Client: The target is the biotin carboxyl carrier protein of acetyl-CoA carboxylase from Saccharopolyspora shandongensis: MAETIQADMGANVWKILVKQGDRVENEEPLMILEAMKMEIPILAEESGTVVALRVAEGDSVAPGQALVDFETE

The starting nanobody, numbered sequentially along its chain, is: QVQLVESGGGSVQAGGSLRLSCVASGDTNSIWVMGWFRQAPGKEREGVAALHLIIRATYYADSVKGRFTVSLDNAKNTVYLQMNSLKPEDTALYYCAAALVGTMDYLEPDNYDYWGQGTQVTVSA

Structure prediction before any mutation:
């Protein structure tokens, strides 16, 4: 099942931990956002495959902004 | 729950080296950062070094940069602190600490959730 993972709040993209095509486990971190010196992990909610990255390290993101296209198993 | 056990402390002359170990057990998959802290008599606990386990980044207090190295043996759930060129000012009780995801100030003791009992390091002139 295809889904797009979105930012819940404004933040900066600090670290991207995956690349297109990676298979990941449930609750595996995909990237870490940063807001006000707080780490905001973006986790896989189900096992699946990273289809596309919509952002790059260093980007600023807004609430609702697409981060990762994901195909759940 | 996470348990942390330090070892490797001892007495050494100035200029010497020691290697501290911190073995983590319990729910170790929840740990994001491991840190080393120290407290000398009459002083506040201060951050020495930290290792972010997710991004594999290291952080050091200015007073130890170039002399101390933090590293991980993931197979043994063990974090090390290699301390070279030791000075009498390094004398302290050294603590291992672990943090879950949270604040990005990795040398701030208030940001750590679990603590070991400490291992004494004494550096004589």
């Amino acid at each position: 099942m295809a889904e797009t993972i979105q930012a819940d709040m404004g933040a900066n993209v600090w670290k991207i931990l995956v690349k297109q095509g990676d298979r990941v486990e449930n609750e595996e971190p995909l990237m870490i956002l940063e807001a006000m010196k707080m780490e905001i992990p973006i986790l896989a909610e189900e096992s699946g495959t990273v289809v596309a990255l919509r952002v790059a390290e260093g980007d600023s993101v807004a609430p609702g902004q697409a981060l990762v296209d994901f195909e759940t198993e | 729950q996470v348990q942390l056990v330090e070892s490797g402390g001892g007495s050494v002359q100035a200029g010497g080296s020691l290697r501290l170990s911190c073995v983590a057990s319990g729910d170790t998959n929840s740990i994001w950062v491991m840190g080393w802290f120290r407290q000398a008599p009459g002083k506040e606990r201060e951050g020495v070094a930290a290792l972010h386990l997710i991004i594999r980044a290291t952080y050091y207090a200015d007073s130890v940069k170039g002399r101390f190295t933090v590293s991980l043996d993931n197979a043994k759930n063990t974090v090390y602190l290699q301390m070279n060129s030791l000075k009498p000012e390094d004398t302290a009780l050294y603590y291992c600490a672990a943090a879950l995801v949270g604040t990005m100030d990795y040398l701030e003791p208030d940001n750590y959730d679990y603590w070991g009992q400490g291992t004494q390091v004494t550096v004589s002139a």

Consultant: The structures and effects on binding discussed here are computed predictions, presumably sensible estimates, and none is a measurement.

Client: What does Y106F, in the nanobody's CDR3, do?

Consultant: This mutant ranks about the same as the start, which remains the parent sequence. Without the hydroxyl, the hydrogen bond to target E39 disappears, but the ring still lies against E39 and now also meets target W14. That hydrogen bond appears dispensable.

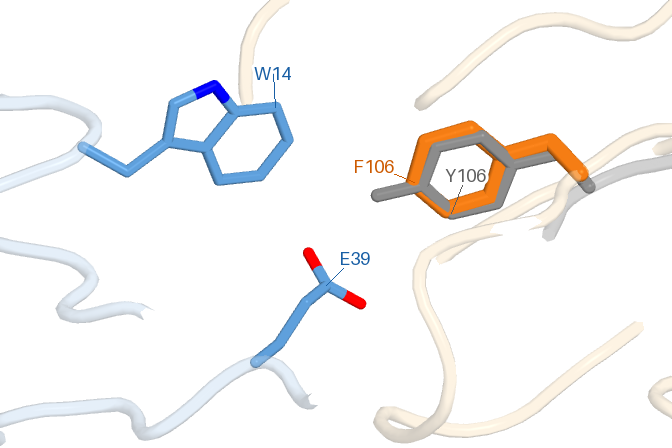
Y106F beside target W14 and E39, with the old side chain in gray, the new one in orange and target residues in blue. Dashes in these pictures mark polar contacts in a single prediction; only those that persist from model to model count as bonds in the text.

Client: And V101T, in the same loop?

Consultant: It ranks worse. Valine rests against target E39 and P41, whereas threonine only grazes E39, and binder W32 also loses its packing there. The two side chains have similar shapes, so the likely problem is a polar hydroxyl where a methyl group fits better.

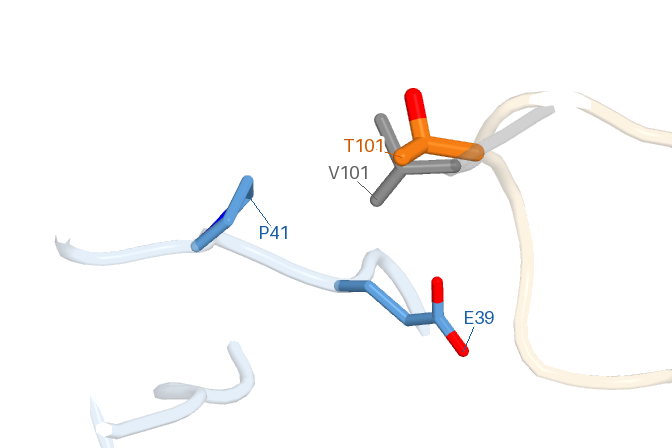
V101T with target E39 and P41.

Client: What about Y106N?

Consultant: It is predicted to weaken binding greatly. Tyrosine's packing and hydrogen bond with target E39 give way to a complex with no reliable arrangement. Since phenylalanine is tolerated, the loss of the ring is the probable cause.

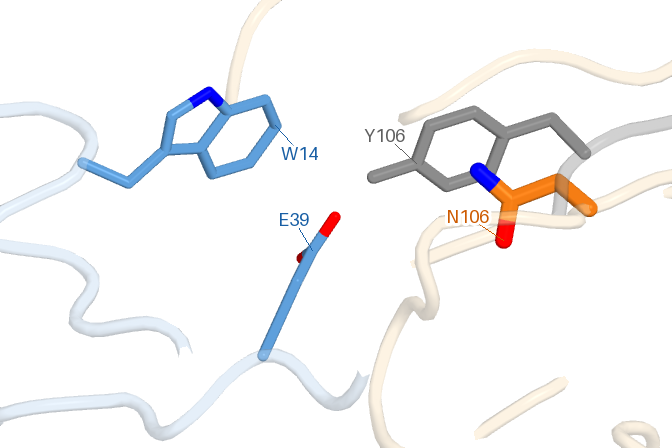
Y106N near target W14 and E39.

Client: How does Y59H, in CDR2, fare?

Consultant: It is inferior by the score. Tyrosine only brushes target W14, and histidine makes no consistent contact. Binder V101 and Y106 also stop packing against target E39, and binder M104 against target M38, so the tyrosine may support the interface indirectly.

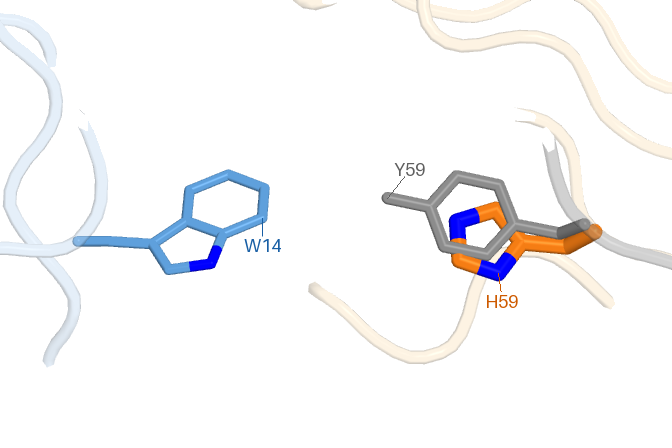
Y59H beside target W14.

Client: What happens with I54Q, also in CDR2?

Consultant: It ranks better and becomes the parent sequence. Isoleucine lightly touches target L17 and I32, and glutamine does likewise while also skimming P29. Binder W32 gains packing against target P29 and trades its packing against E39 for a hydrogen bond. Binder H52 meets target W14, though binder V101 loses its packing against E39 and P41. A polar residue at this edge may let its neighbors settle differently.

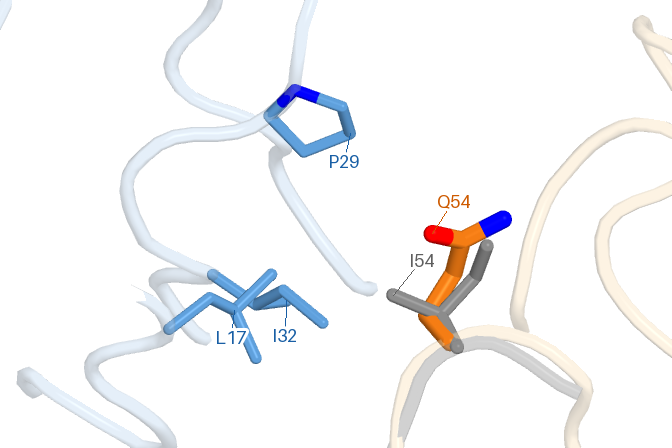
I54Q with target L17, P29 and I32.

Client: With Q54 in place, what does H52N do in that loop?

Consultant: The mutant ranks far worse. Histidine sits against target W14 and E39 and hydrogen bonds to E39, but with asparagine the nanobody cannot be placed with confidence. Asparagine can also donate hydrogen bonds, so histidine's reach or ring shape probably matters.

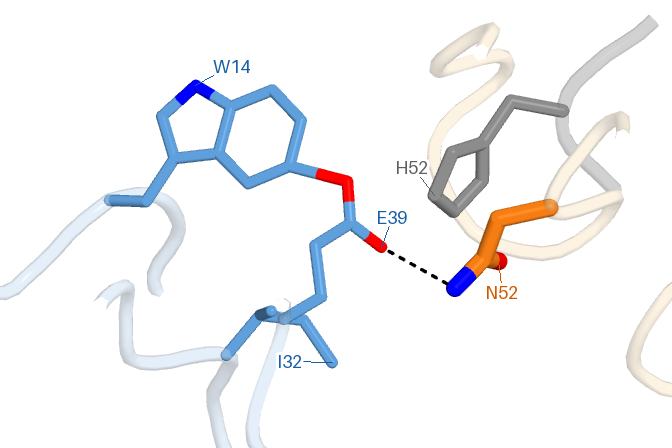
H52N among target W14, I32 and E39.

Client: And G102L, in CDR3?

Consultant: It is far inferior by the score. Glycine's backbone hydrogen bonds to the backbone of target E39, on a strand, and with leucine no dependable binding mode emerges. A branched side chain may crowd this close approach or disfavor the loop's shape.

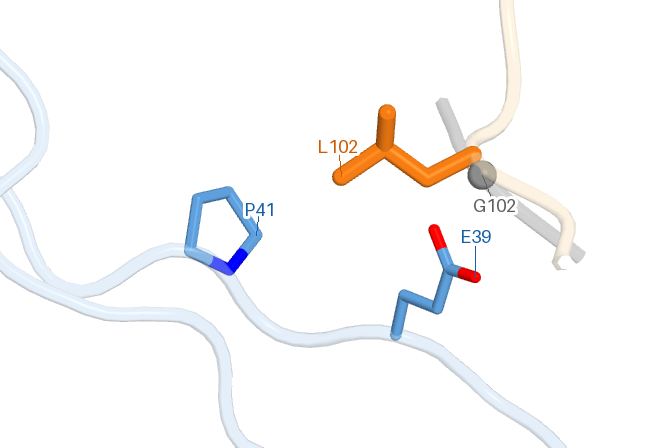
G102L near target E39 and P41.

Client: What about M104A, further along CDR3?

Consultant: Binding is predicted to weaken sharply. Methionine lies against target W14, E34 and K37 and makes a backbone hydrogen bond with K37. Alanine could in principle keep that bond, yet the mutant has no convincing placement, suggesting that the long, flexible side chain anchors the loop.

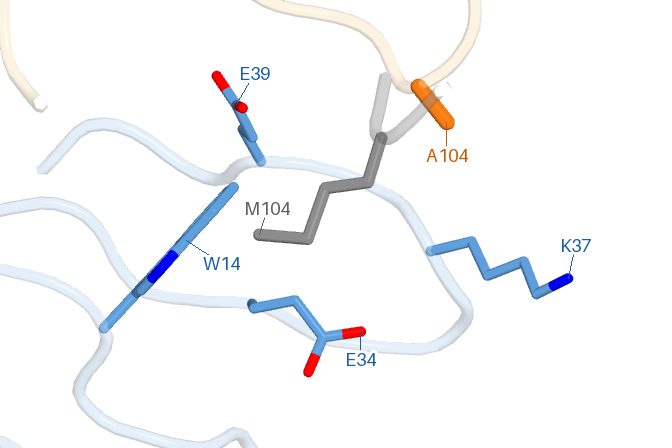
M104A with target W14, E34, K37 and E39.

Client: How does G102H compare with the parent sequence?

Consultant: It ranks worse. Histidine keeps the backbone bond to target E39 and adds packing against E39 and P41. Binder M104 also reaches E39, while binder H52 loses target W14. The extra contacts bring no net benefit, and since histidine does less harm than leucine, size alone cannot explain the preference for glycine.

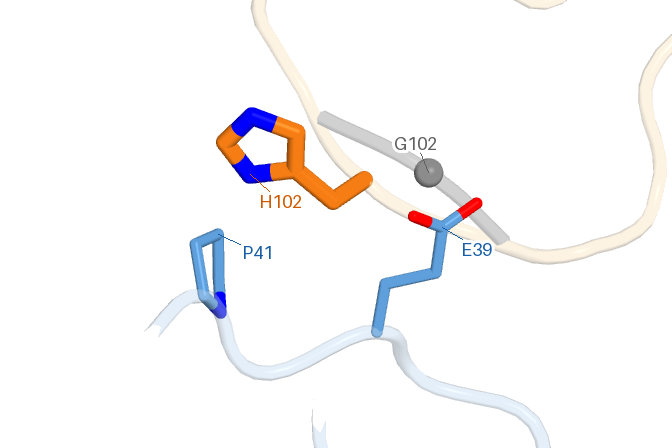
G102H beside target E39 and P41.

Client: What does W32M do in CDR1?

Consultant: This mutation is predicted to weaken binding greatly. Tryptophan covers target P29, I32 and P41 and hydrogen bonds to E39, while methionine leaves the docking uncertain. It is hydrophobic too, but lacks the broad ring and NH donor that seem to suit this patch.

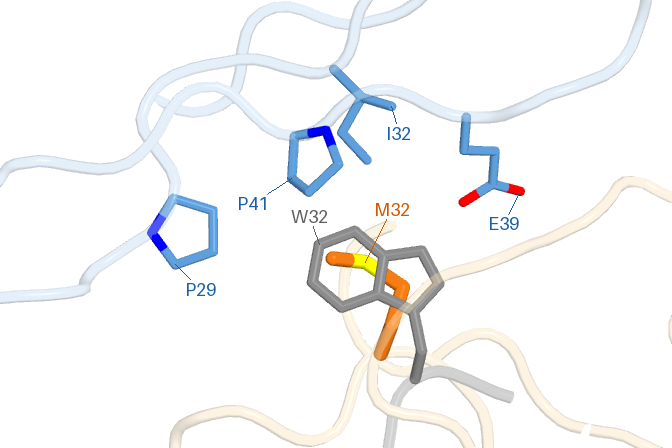
W32M with target P29, I32, E39 and P41.

Client: And Y106D, back in CDR3?

Consultant: It ranks far worse. The parent's tyrosine hydrogen bonds to target E39, and the mutant yields no trustworthy complex. Aspartate removes the ring, as asparagine does, and its negative charge may additionally repel E39.

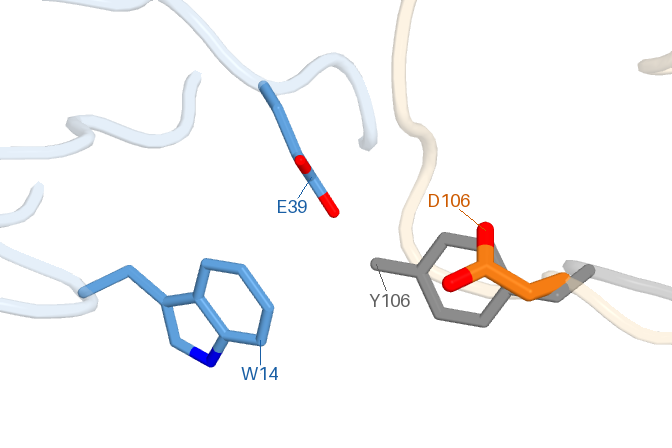
Y106D near target W14 and E39.

Client: What about I55L, in CDR2?

Consultant: It is far inferior by the score. Both isomers rest on target W14 and K15. Binder H52, however, loses its packing against target W14 and E39, while binder M104 and Y106 gain packing against E39. Moving the branch may disturb H52, but the contacts do not readily explain so large a drop.

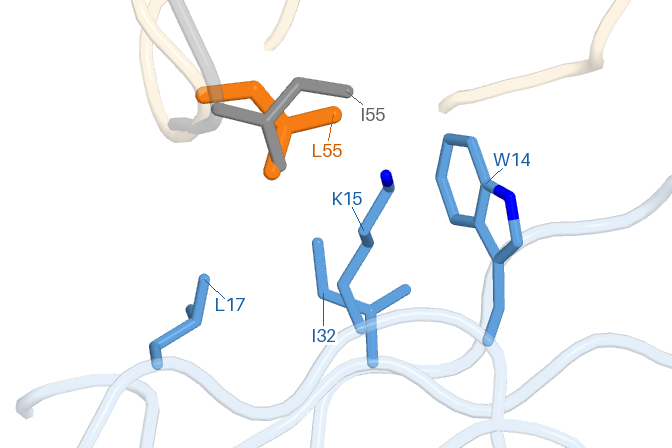
I55L among target W14, K15, L17 and I32.

Client: How does Y106H fare?

Consultant: It ranks far worse. Histidine keeps the hydrogen bond to target E39 and adds contact with W14. Binder M104 gains packing against E39, but binder H52 loses it, and binder W32 loses target P29. Taken with the other mutants here, this suggests that a larger, more hydrophobic ring matters more than the hydrogen bond.

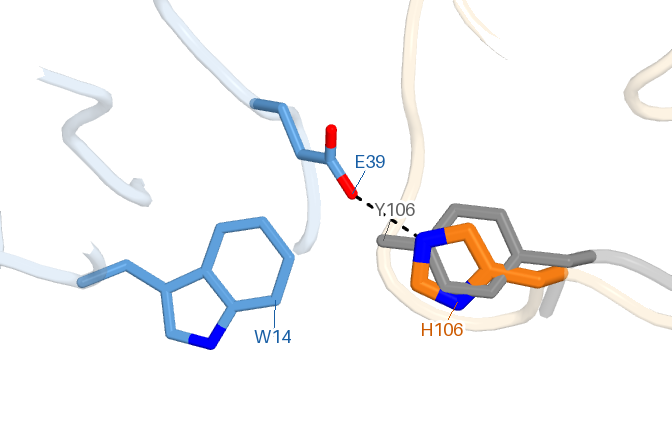
Y106H beside target W14 and E39.

Client: What does T103Y do in CDR3?

Consultant: It is predicted to strengthen binding, and joins I54Q in the parent sequence. Threonine and tyrosine both lie against target M38, and binder M104 now also packs against target E39. Aromatic rings pair well with methionine, so tyrosine plausibly offers M38 a better surface.

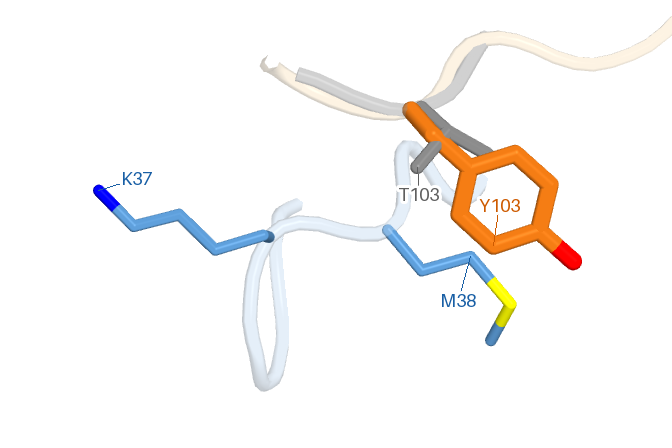
T103Y with target K37 and M38.

Client: And M34L, in CDR1?

Consultant: This mutant is superior by the score and becomes the parent sequence. Neither residue makes steady contact with the target, but binder W32 regains packing against target E39, and binder V101 against E39 and P41. The benefit looks indirect, perhaps through how leucine supports the loops from within.

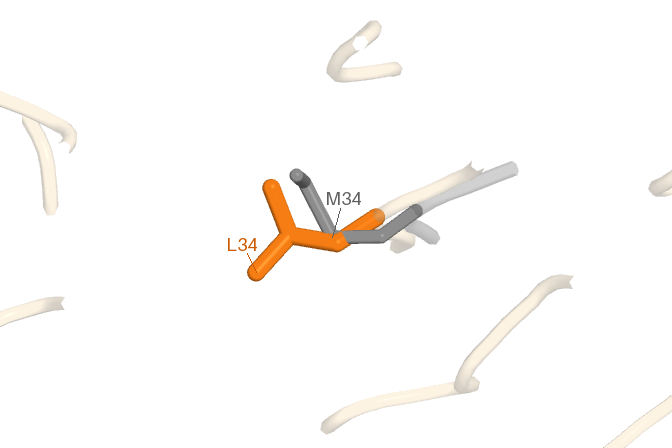
M34L, with no target residue close enough to be drawn.

Client: What happens with H52Y, in CDR2?

Consultant: Predicted binding weakens greatly. Histidine both touches and hydrogen bonds to target E39, whereas tyrosine gives no credible docked structure. With the smaller asparagine also failing, this site seems to need histidine's particular size and donor geometry.

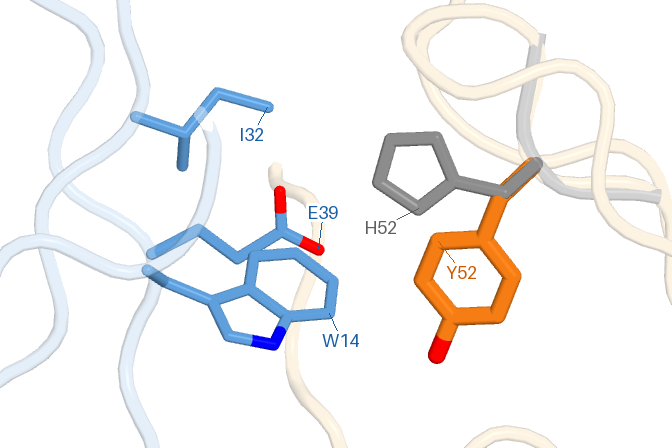
H52Y laid onto the earlier design's pose, with target W14, I32 and E39.

Client: What about Y103I, in CDR3?

Consultant: It ranks worse, so tyrosine stays. Isoleucine still contacts target M38, but binder W32 loses packing against target E39, and binder V101 against E39 and P41. Like threonine, isoleucine branches next to the backbone, which may suit this loop less than a flat ring does.

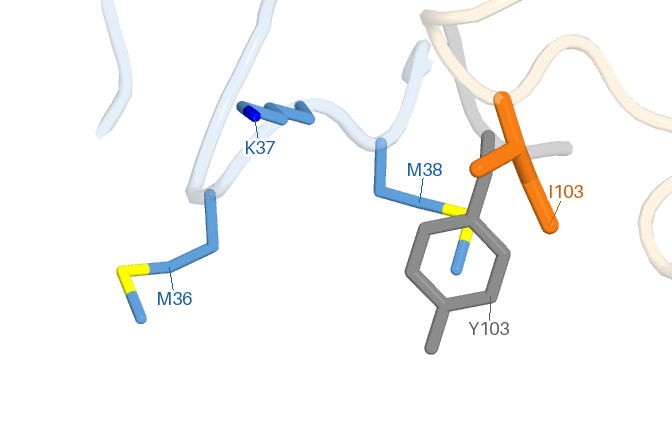
Y103I near target M36, K37 and M38.

Client: How does W32K, in CDR1, fare?

Consultant: It is far inferior by the score. Tryptophan spans target P29, I32, E39 and P41, and with lysine the nanobody finds no well-defined position. Lysine might pair with E39, but a thin, charged chain is probably a poor cover for the nonpolar residues beside it.

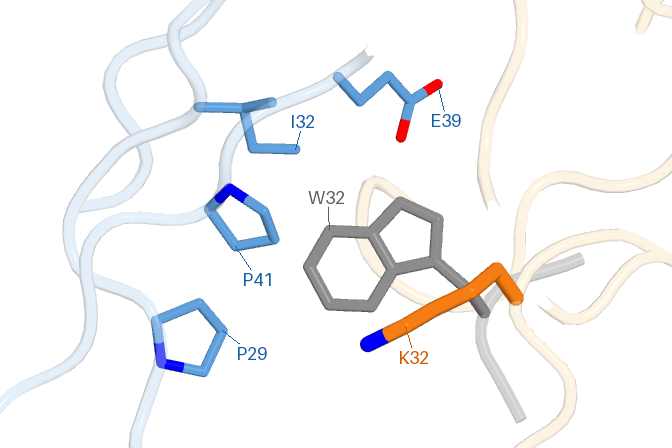
W32K among target P29, I32, E39 and P41.

Client: And W32Y?

Consultant: It ranks far worse. Tyrosine keeps the hydrogen bond to target E39 and the packing against E39 and P41, but no longer covers P29 or I32. Binder H52 and V101 also lose packing, though binder Y106 gains some against E39. The full breadth of tryptophan appears necessary.

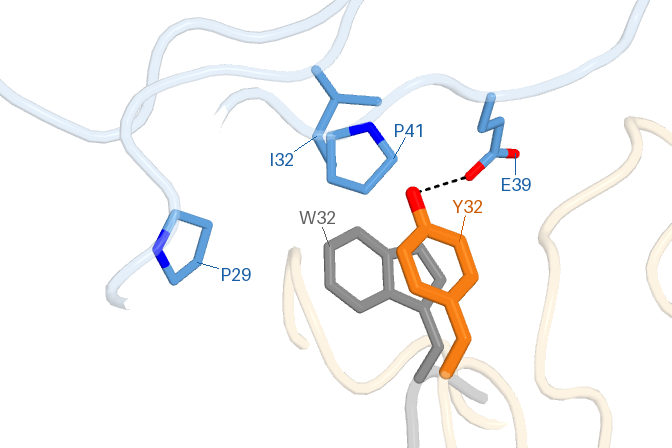
W32Y with target P29, I32, E39 and P41.

Client: Which design is best overall?

Consultant: The one carrying M34L, I54Q and T103Y, which ranks far better than the start and has a confidently predicted interface: QVQLVESGGGSVQAGGSLRLSCVASGDTNSIWVLGWFRQAPGKEREGVAALHLQIRATYYADSVKGRFTVSLDNAKNTVYLQMNSLKPEDTALYYCAAALVGYMDYLEPDNYDYWGQGTQVTVSA

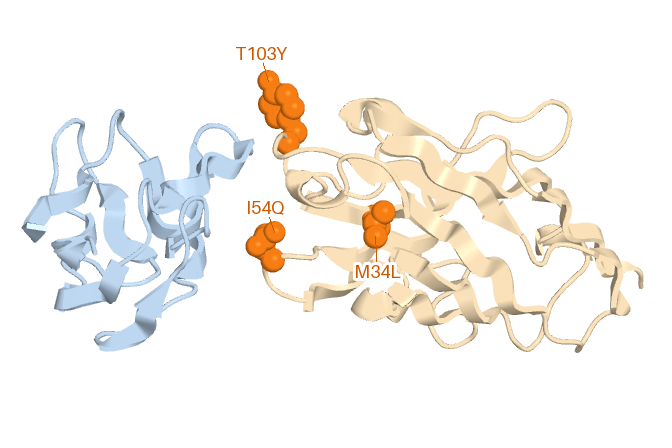
The final complex, with the target in pale blue, the binder in pale orange and the side chains changed by M34L, I54Q and T103Y as orange spheres.

Client: What does this target want from a binder?

Consultant: The predictions favor a binder that surrounds target E39 with hydrogen bonds and covers the nonpolar surface nearby. On the binder, that means tryptophan at 32 across target P29, I32 and P41, histidine at 52 toward E39, and glycine at 102 for backbone pairing. Binder M104 supplies a long side chain against target W14, E34 and K37, while I55 and V101 supply branched nonpolar packing. Position 106 takes tyrosine or phenylalanine, and tyrosine at 103 suits target M38. Binder Q54 and L34 seem to help indirectly.

The predictions argue against shrinking binder W32 or M104, replacing H52 or Y59, adding bulk at 102, making 101 polar, or putting smaller polar residues at 106. Even a swap that keeps its own contacts, such as I55L, can carry a large predicted cost.